# Designing a nanobody against a DUF3221 domain-containing protein

How does a binder hold a surface that mixes carboxylates with aromatic side chains and stretches of strand? Charges favor water unless they find partners, nonpolar groups favor burial, and backbone hydrogen bonds demand precise geometry. Our target, a DUF3221 domain-containing protein from Bacillaceae, poses all three problems to a 118-residue nanobody.

Target sequence: MIRMAAVILLFNSLLLPGCMQTSVPDDHPHLFGTVVDHQHSHGRIQIRTDRDESEQQLIWLIEHLDSVIVASDEQPVTVSSVRRGMEVEVWVMDPESMEEQRRAVIDTMVVYETN

Starting nanobody: EVQLVESGGGLVQPGGSLRLSCTASGMTGRGYEIGWYRQAPGNQRELAATIRSTGRTKYADSVKGRFTISRDKNTVYLQMNSLKPEDTAVYYCHLLRLIFLKPNGDYWGQGTQVTVSS

Structure prediction before any mutation:
Amino acid sequence: MIRMAAVILLFNSLLLPGCMQTSVPDDHPHLFGTVVDHQHSHGRIQIRTDRDESEQQLIWLIEHLDSVIVASDEQPVTVSSVRRGMEVEVWVMDPESMEEQRRAVIDTMVVYETN
Amino acid sequence: EVQLVESGGGLVQPGGSLRLSCTASGMTGRGYEIGWYRQAPGNQRELAATIRSTGRTKYADSVKGRFTISRDKNTVYLQMNSLKPEDTAVYYCHLLRLIFLKPNGDYWGQGTQVTVSS
């Protein structure tokens, strides 16, 4: 004599809007910078970023198959739409090696239009 | 050195409005986030609103639709409308530099009291 007490698995968990929405992390980006060059055919963009309080550094950002690139409204864009003068916020896959290698692999990037 | 000068706090009745301002000086570079955290008596400090140099904003759920953050150069404004007693807190201006691998890149103002009481 056993009662089926708790199969209240909500069938509507597959229907919840927004459960697959946010691709932009809530934490702060690893890099912020201005696009100064690009090699779109190789999936890479060069940015100028602040290294410390007074110095700037050039870093190449490399697109990966799993990279997520979005506009400021979080709509997907391609790396080919990223132009010189745009500002970017970037979360990278390899933050520990960025400074030495002057390069980083894009996990997520938000691209901001310029005026 | 970076300095944050806050103003605009005070006493207001429920449903009223206040406008906070925070002016940052001594900054170099373009990557930053600035805004307010607030702390009510007996509570942990919590985010109220922030704006990045790119214009990207973030709001606590408890203030969405009532608070609006905006920026003009090095001055950030927090327009607080439809104020409630639970908005009573010390509001601290906070600045975070978004610089490469800087472990202690944040700065705090001295705080300004906001009191919402009838």

All structures and outcomes here come from computation, not laboratory measurement. Numbering runs sequentially along each chain, with no antibody scheme, and residues belong to the binder unless marked as the target's.

Each trial makes three edits to the current lead, initially the starting nanobody. Edits carry forward only when their variant becomes the lead.

## Trial 1

G29A, R30W and R52K may render the binder far less potent, the prediction suggests. In the lead, R30 and R52 form salt bridges with target E87 and E89, while G29 grazes target D50. The variant cannot be placed reliably. Tryptophan lacks arginine's charge and lysine has less reach, but either explanation is an inference.

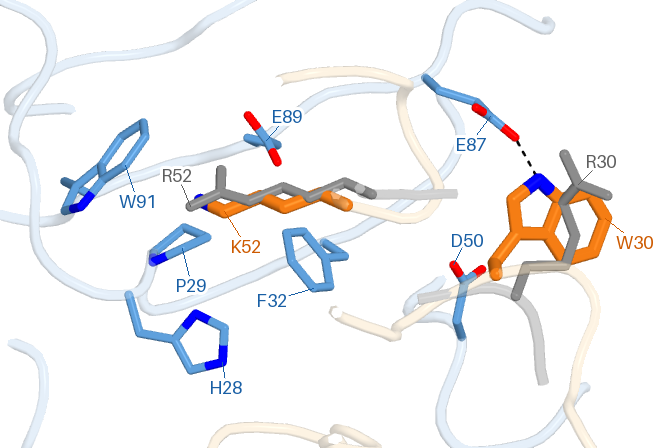
R52K and R30W near target F32, E87 and E89, with old side chains gray, new ones orange and target residues blue. These views use one predicted model apiece and draw its polar contacts as dashes; the text counts only contacts that most of the models share.

## Trial 2

Upon E33S, R56N and F100Y, the complex is predicted to form much less readily. E33 normally hydrogen-bonds to target H28, R56 pairs with target E74, and F100 nestles among target L31, R51, I59, M98 and E99. Shortened polar side chains might miss their partners, and a hydroxyl might be awkward to bury. No dependable structure emerges to test either idea.

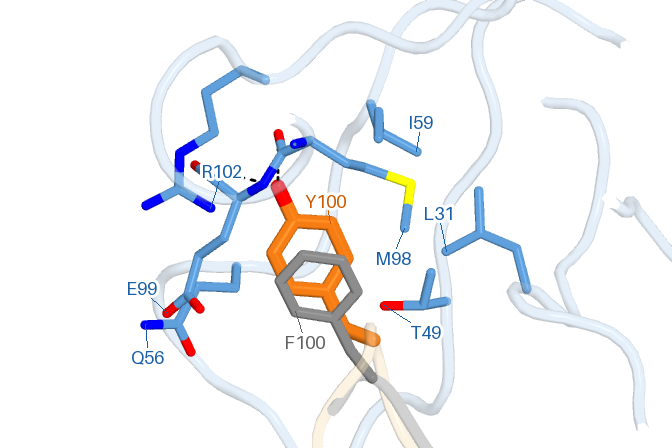
F100Y beside target L31, I59, M98 and E99.

## Trial 3

The R52K, L98I and Y107F variant is expected to be far less able to bind, and its placement is uncertain. In the lead, L98 rests against target H28 and Y107 lies at the fringe of target E53. R52K recurs from trial 1, hinting that lysine poorly replaces the guanidinium facing target E89.

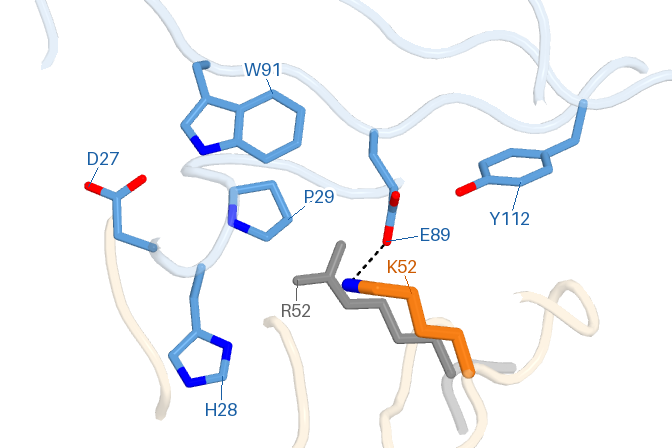
R52K with target E89, W91 and Y112.

## Trial 4

Introducing R30S, I99G and K102G is predicted to raise binding, and this variant becomes the current lead. S30 gives up the salt bridge to target E87. In CDR3, I99 leaned against target D50 and D52, whereas G99 uses its backbone to hydrogen-bond with target T49 and the backbone of target F32. K102 had no lasting partner, but G102 bonds backbone to backbone with target H30.

F100 also gains a hydrogen bond to target T49, though it loses touch with target I59. Glycine's small size and flexibility plausibly let the loop settle against the target's strands, although the three edits share the credit.

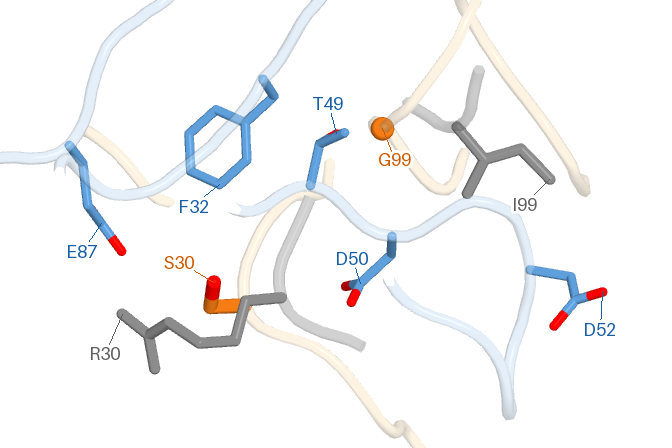
I99G and R30S near target F32, T49, D50 and E87.

## Trial 5

L96A, G105R and Y107W may render the binder far more potent, by prediction, and all three join the current lead. A96 relinquishes leucine's contact with target H28, and W107 loses tyrosine's hydrogen bond to target E53. R105 only brushes that glutamate, where G105 had no partner, and R97 gains contact with target D52. Added positive charge may suit this acidic patch, but the contacts do not explain so large a gain.

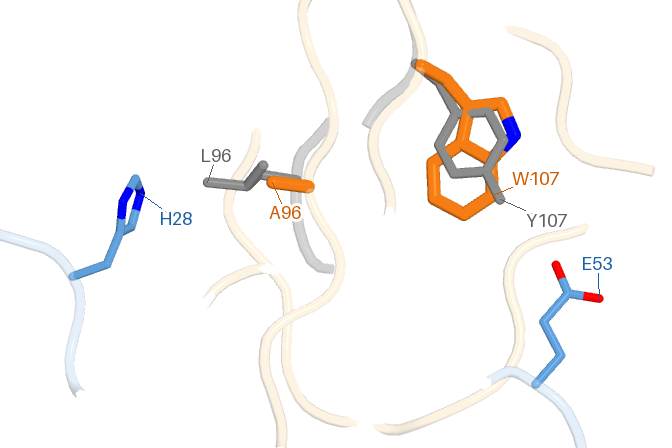
Y107W and L96A with target H28 and E53.

## Trial 6

Upon S30R, R52T and G99I, the modelled complex forms much less readily, with no trustworthy arrangement. Two edits restore starting residues, replacing S30, which hydrogen-bonds to target E87 in the lead, and the backbone-bonded G99. Threonine is also unable to reproduce R52's salt bridge with target E89.

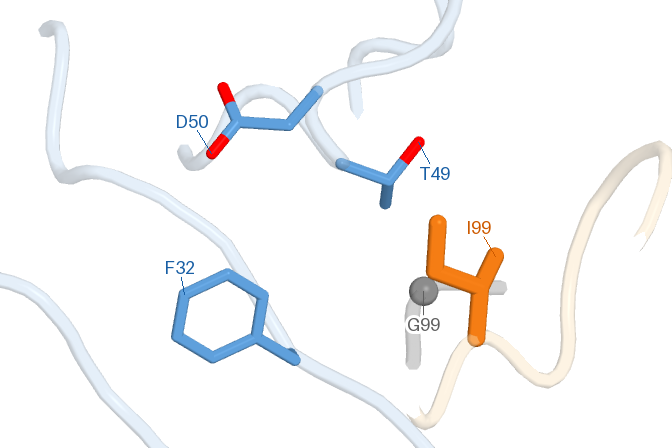
G99I beside target F32, T49 and D50.

## Trial 7

The R56N, G99R and L101S variant is predicted to be much less able to bind. The lead's L101 covers target P95 and M98 while its backbone bonds to target H30. Serine offers little nonpolar surface, asparagine cannot form R56's salt bridge, and arginine may crowd position 99. These remain guesses, since no convincing complex emerges.

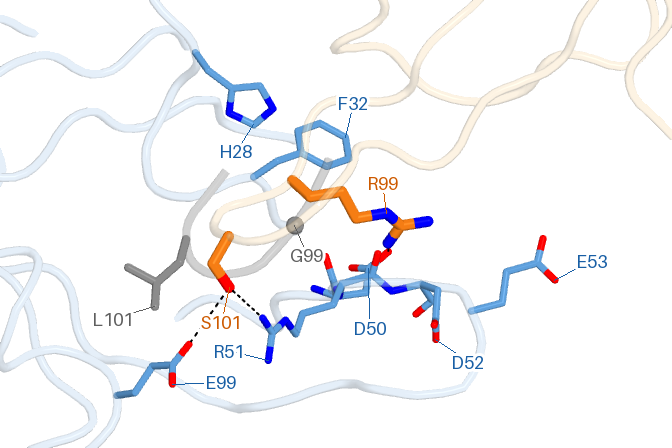
G99R and L101S near target F32, D50, R51 and E99.

## Trial 8

Introducing R56W, G99R and R105H is expected to lower binding sharply, again leaving the binder's position unresolved. Tryptophan removes the charge facing target E74, and histidine largely removes the one near target E53. Arginine at 99 might seem suited to an acidic neighborhood, yet may obstruct the backbone's approach to target F32.

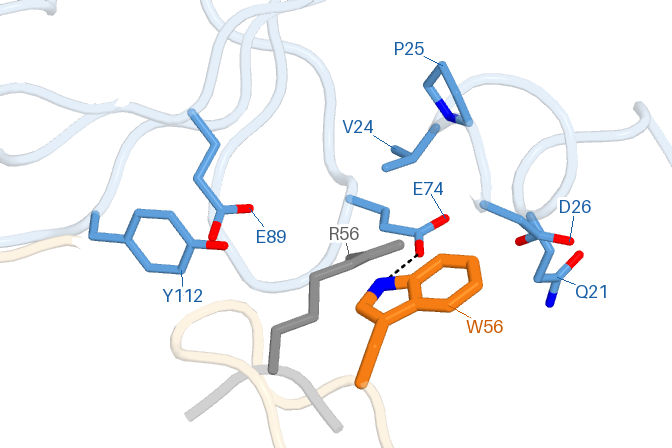
R56W near target V24 and E74.

## Trial 9

S30L, T54P and L101V may leave the binder far less potent in the model. Its position on the target shifts. L30 exchanges the hydrogen bond to target E87 for contact with target F32 and D50. P54 loses threonine's hold on target F32, E89 and Y112, and V101 moves from target H30, P95 and M98 to target R51. The new contacts apparently cannot replace the old arrangement.

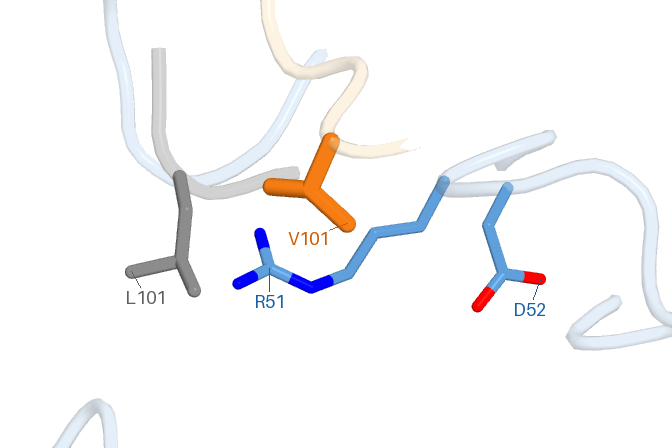
L101V with target R51 and D52, the old binder overlaid on the new pose.

## Trial 10

Upon T54V, R56K and F100W, the complex is predicted to form about as readily, so the current lead stays. V54 loses the hydrogen bond to target E89 but touches that residue and target Y112. K56 retains only a glancing contact with target E74. W100 preserves phenylalanine's backbone bonds to target T49 and D50, reaches target I59 and hydrogen-bonds to target E99. Either each edit is tolerated, or gains offset losses.

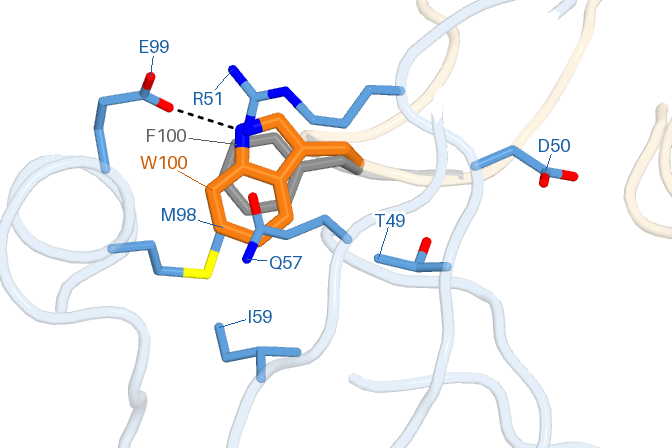
F100W among target T49, D50, R51, I59, M98 and E99.

## Trial 11

The T28Y, G99I and L101G variant is computed to be far less able to bind. Y28 makes fuller contact with target E53, but I99 sits against target D50 and R51 without glycine's hydrogen bonds. G101 loses all of leucine's contacts, and F100 loses its bond to target T49. The loop appears to have come unseated.

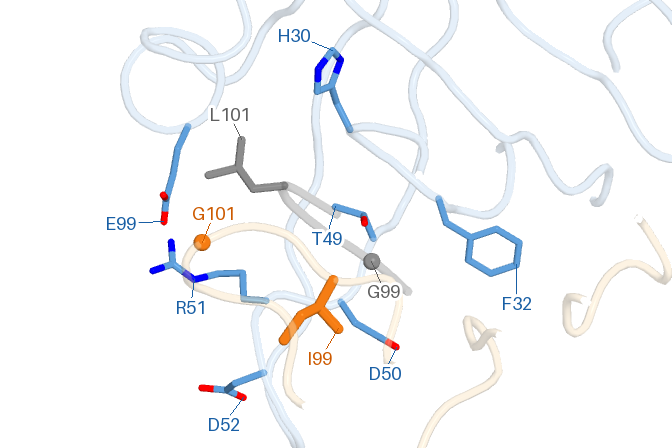
G99I and L101G near target H30, F32, T49, D50 and R51.

## Trial 12

Introducing T54I, L98F and G99P is predicted to lower binding greatly, and no reliable complex results. All three original residues engage target F32, so the added bulk may crowd it. Proline also lacks an amide hydrogen and restricts the backbone, an unlikely fit where G99 pairs with a strand.

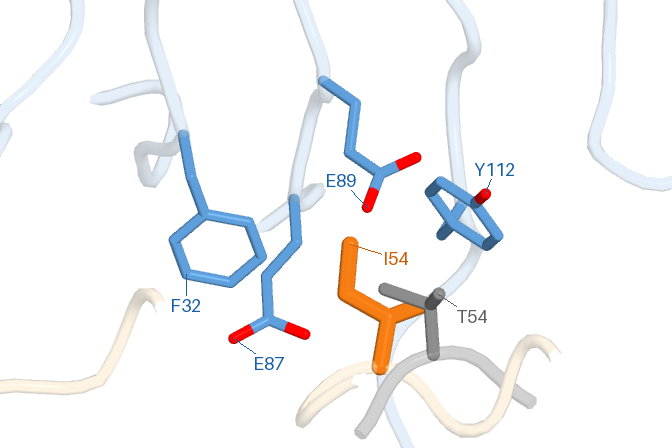
T54I beside target F32, E89 and Y112.

## Trial 13

S30I, F100Y and L101K may render the binder much less potent, according to the model. I30 trades its hydrogen bond for contact with target F32 and G33. Y100 leaves phenylalanine's pocket to lie along target D50, R51 and D52. K101 abandons target H30, P95 and M98, gaining a salt bridge with target E99 but approaching the like-charged target R51. A new ion pair seems poor compensation for a displaced loop.

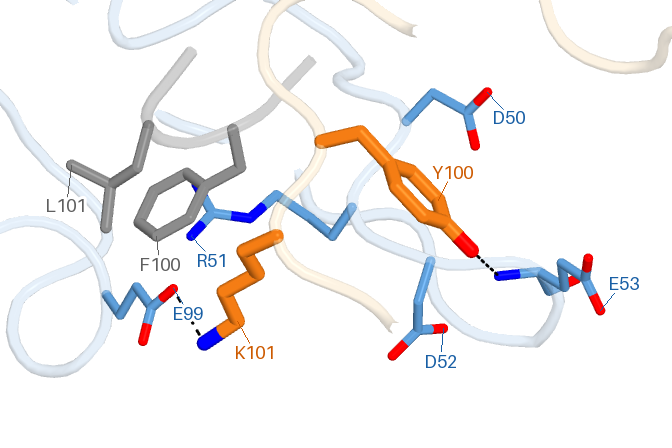
F100Y and L101K near target D50, R51, D52 and E99, the old binder overlaid on the new pose.

## Trial 14

Upon G29F, G102K and N104Y, the predicted complex forms far less readily. F29 finds no lasting partner, and K102 forfeits glycine's backbone bond to target H30. Y104 lies against target D50, R51 and D52, but loses asparagine's hydrogen bonds to the backbone of the first two. Those directional bonds may matter more than added surface.

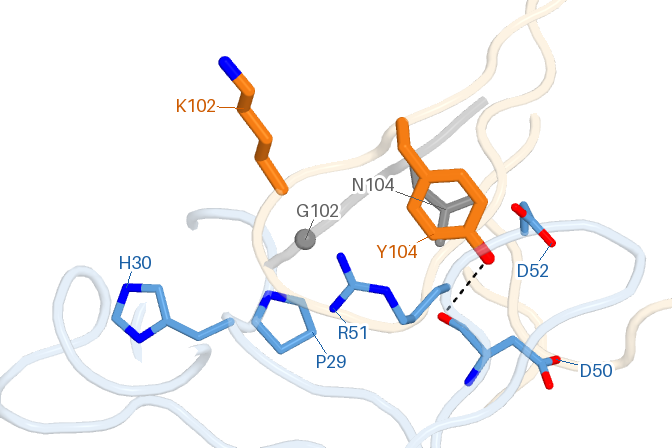
N104Y and G102K near target H30, D50, R51 and D52.

## Trial 15

The R52S, F100W and G102K variant is expected to be much less able to bind. S52 loses the salt bridge to target E89, although R56 gains one. W100 stays in the pocket without its bond to target T49, and K102 again loses target H30. Since trial 10 accommodates W100, suspicion falls mainly on the other two edits.

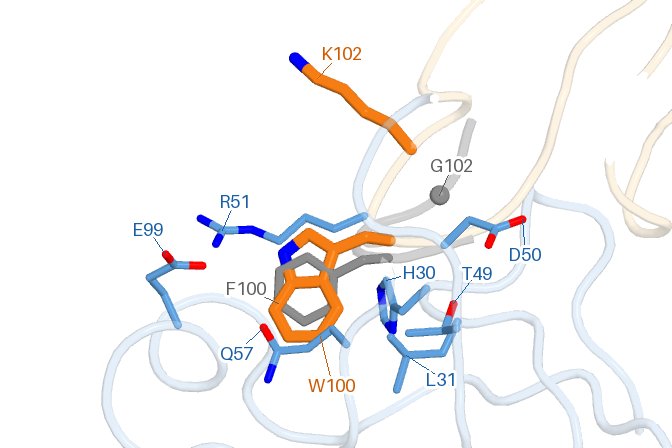
F100W and G102K near target H30, L31, T49 and D50.

## Trial 16

Introducing T28Y, T54L and G99I is predicted to lower binding steeply. Y28, like threonine, only skims target E53. L54 touches target E87, E89 and Y112 without hydrogen bonding. I99 again replaces glycine's backbone bonds with contacts around target D50, and F100 loses target L31. The echo of trial 11 suggests that bulk at 99 disturbs the neighboring aromatic anchor.

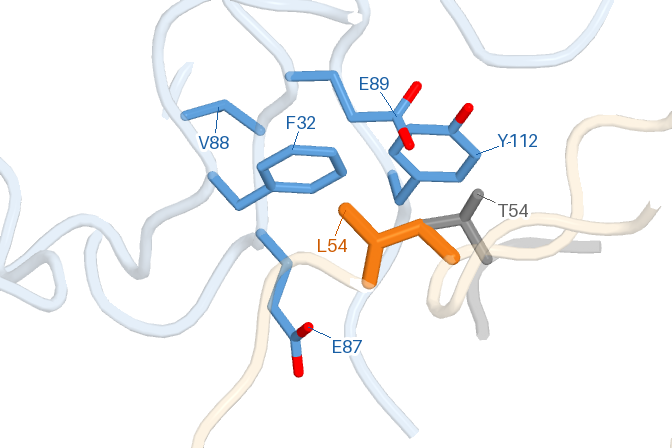
T54L beside target F32, E87, E89 and Y112.

## Trial 17

G31R, R52L and R97Y may render the binder far less potent, with no credible placement predicted. G31 lies near target F32, where arginine may not fit. The other edits remove positive charges facing target E89 and the target's D52 and E53 pair, plausibly weakening attraction to both acidic patches.

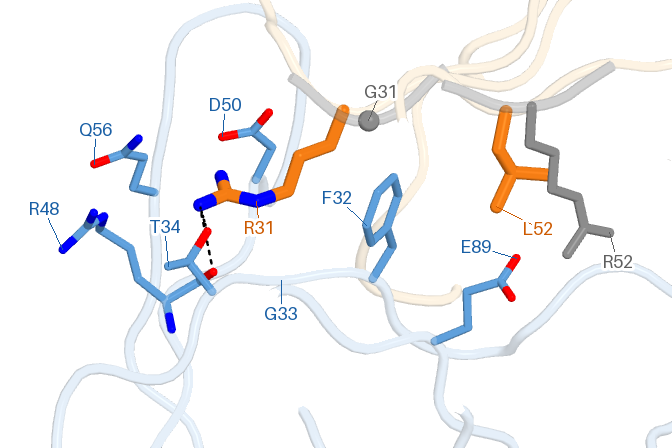
G31R and R52L near target F32, D50 and E89.

## Trial 18

Upon S30G, S53T and P103D, the complex is computed to form much less readily. G30 loses the hydrogen bond to target E87, while T53, like serine, only grazes target F32. D103 gives up proline's contact with target H28, and F100 detaches from target T49. Losing proline's rigidity while adding negative charge near an acidic surface may unsettle CDR3.

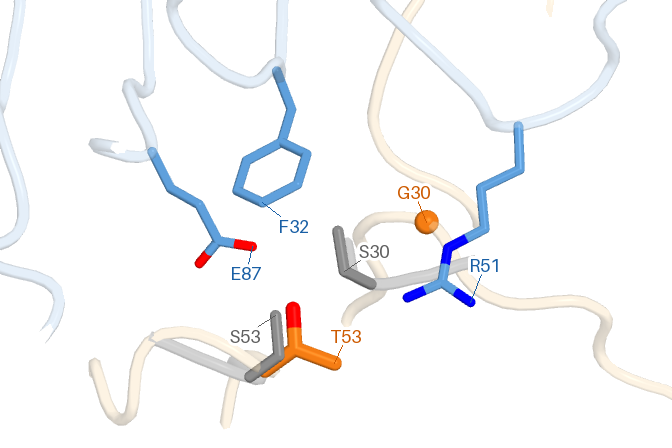
S30G and S53T near target F32, R51 and E87.

## What this target wants from a binder

The best design comes from trial 5 and carries R30S, L96A, I99G, K102G, G105R and Y107W. It is predicted to bind far better than the starting nanobody, with moderate confidence in its interface.

Final sequence: EVQLVESGGGLVQPGGSLRLSCTASGMTGSGYEIGWYRQAPGNQRELAATIRSTGRTKYADSVKGRFTISRDKNTVYLQMNSLKPEDTAVYYCHLARLGFLGPNRDWWGQGTQVTVSS

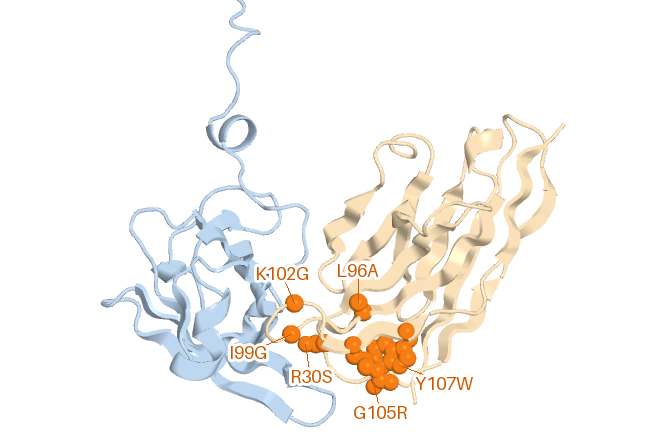
The final complex, with the target pale blue, the binder pale orange and side chains that differ from the start as orange spheres.

Because the edits always come in threes, preferences at single positions are inferences. Above all, the predictions favor a CDR3 whose backbone bonds to target H30, F32, T49, D50 and R51. That arrangement uses glycine at 99 and 102, phenylalanine or possibly tryptophan in the pocket at 100, leucine at 101 against target P95 and M98, proline at 103 and asparagine at 104.

Around this core, they favor arginine at 52 for target E89, a positive side chain at 56 near target E74, serine at 30 for target E87, and threonine or valine at 54 against target Y112. R97 and R105 face the acidic patch around target E53.

The predictions discourage replacing either CDR3 glycine, putting tyrosine at 100, or giving up R52 or L101. Extra bulk or a new salt bridge appears to offer little when it costs the loop its backbone hydrogen bonds.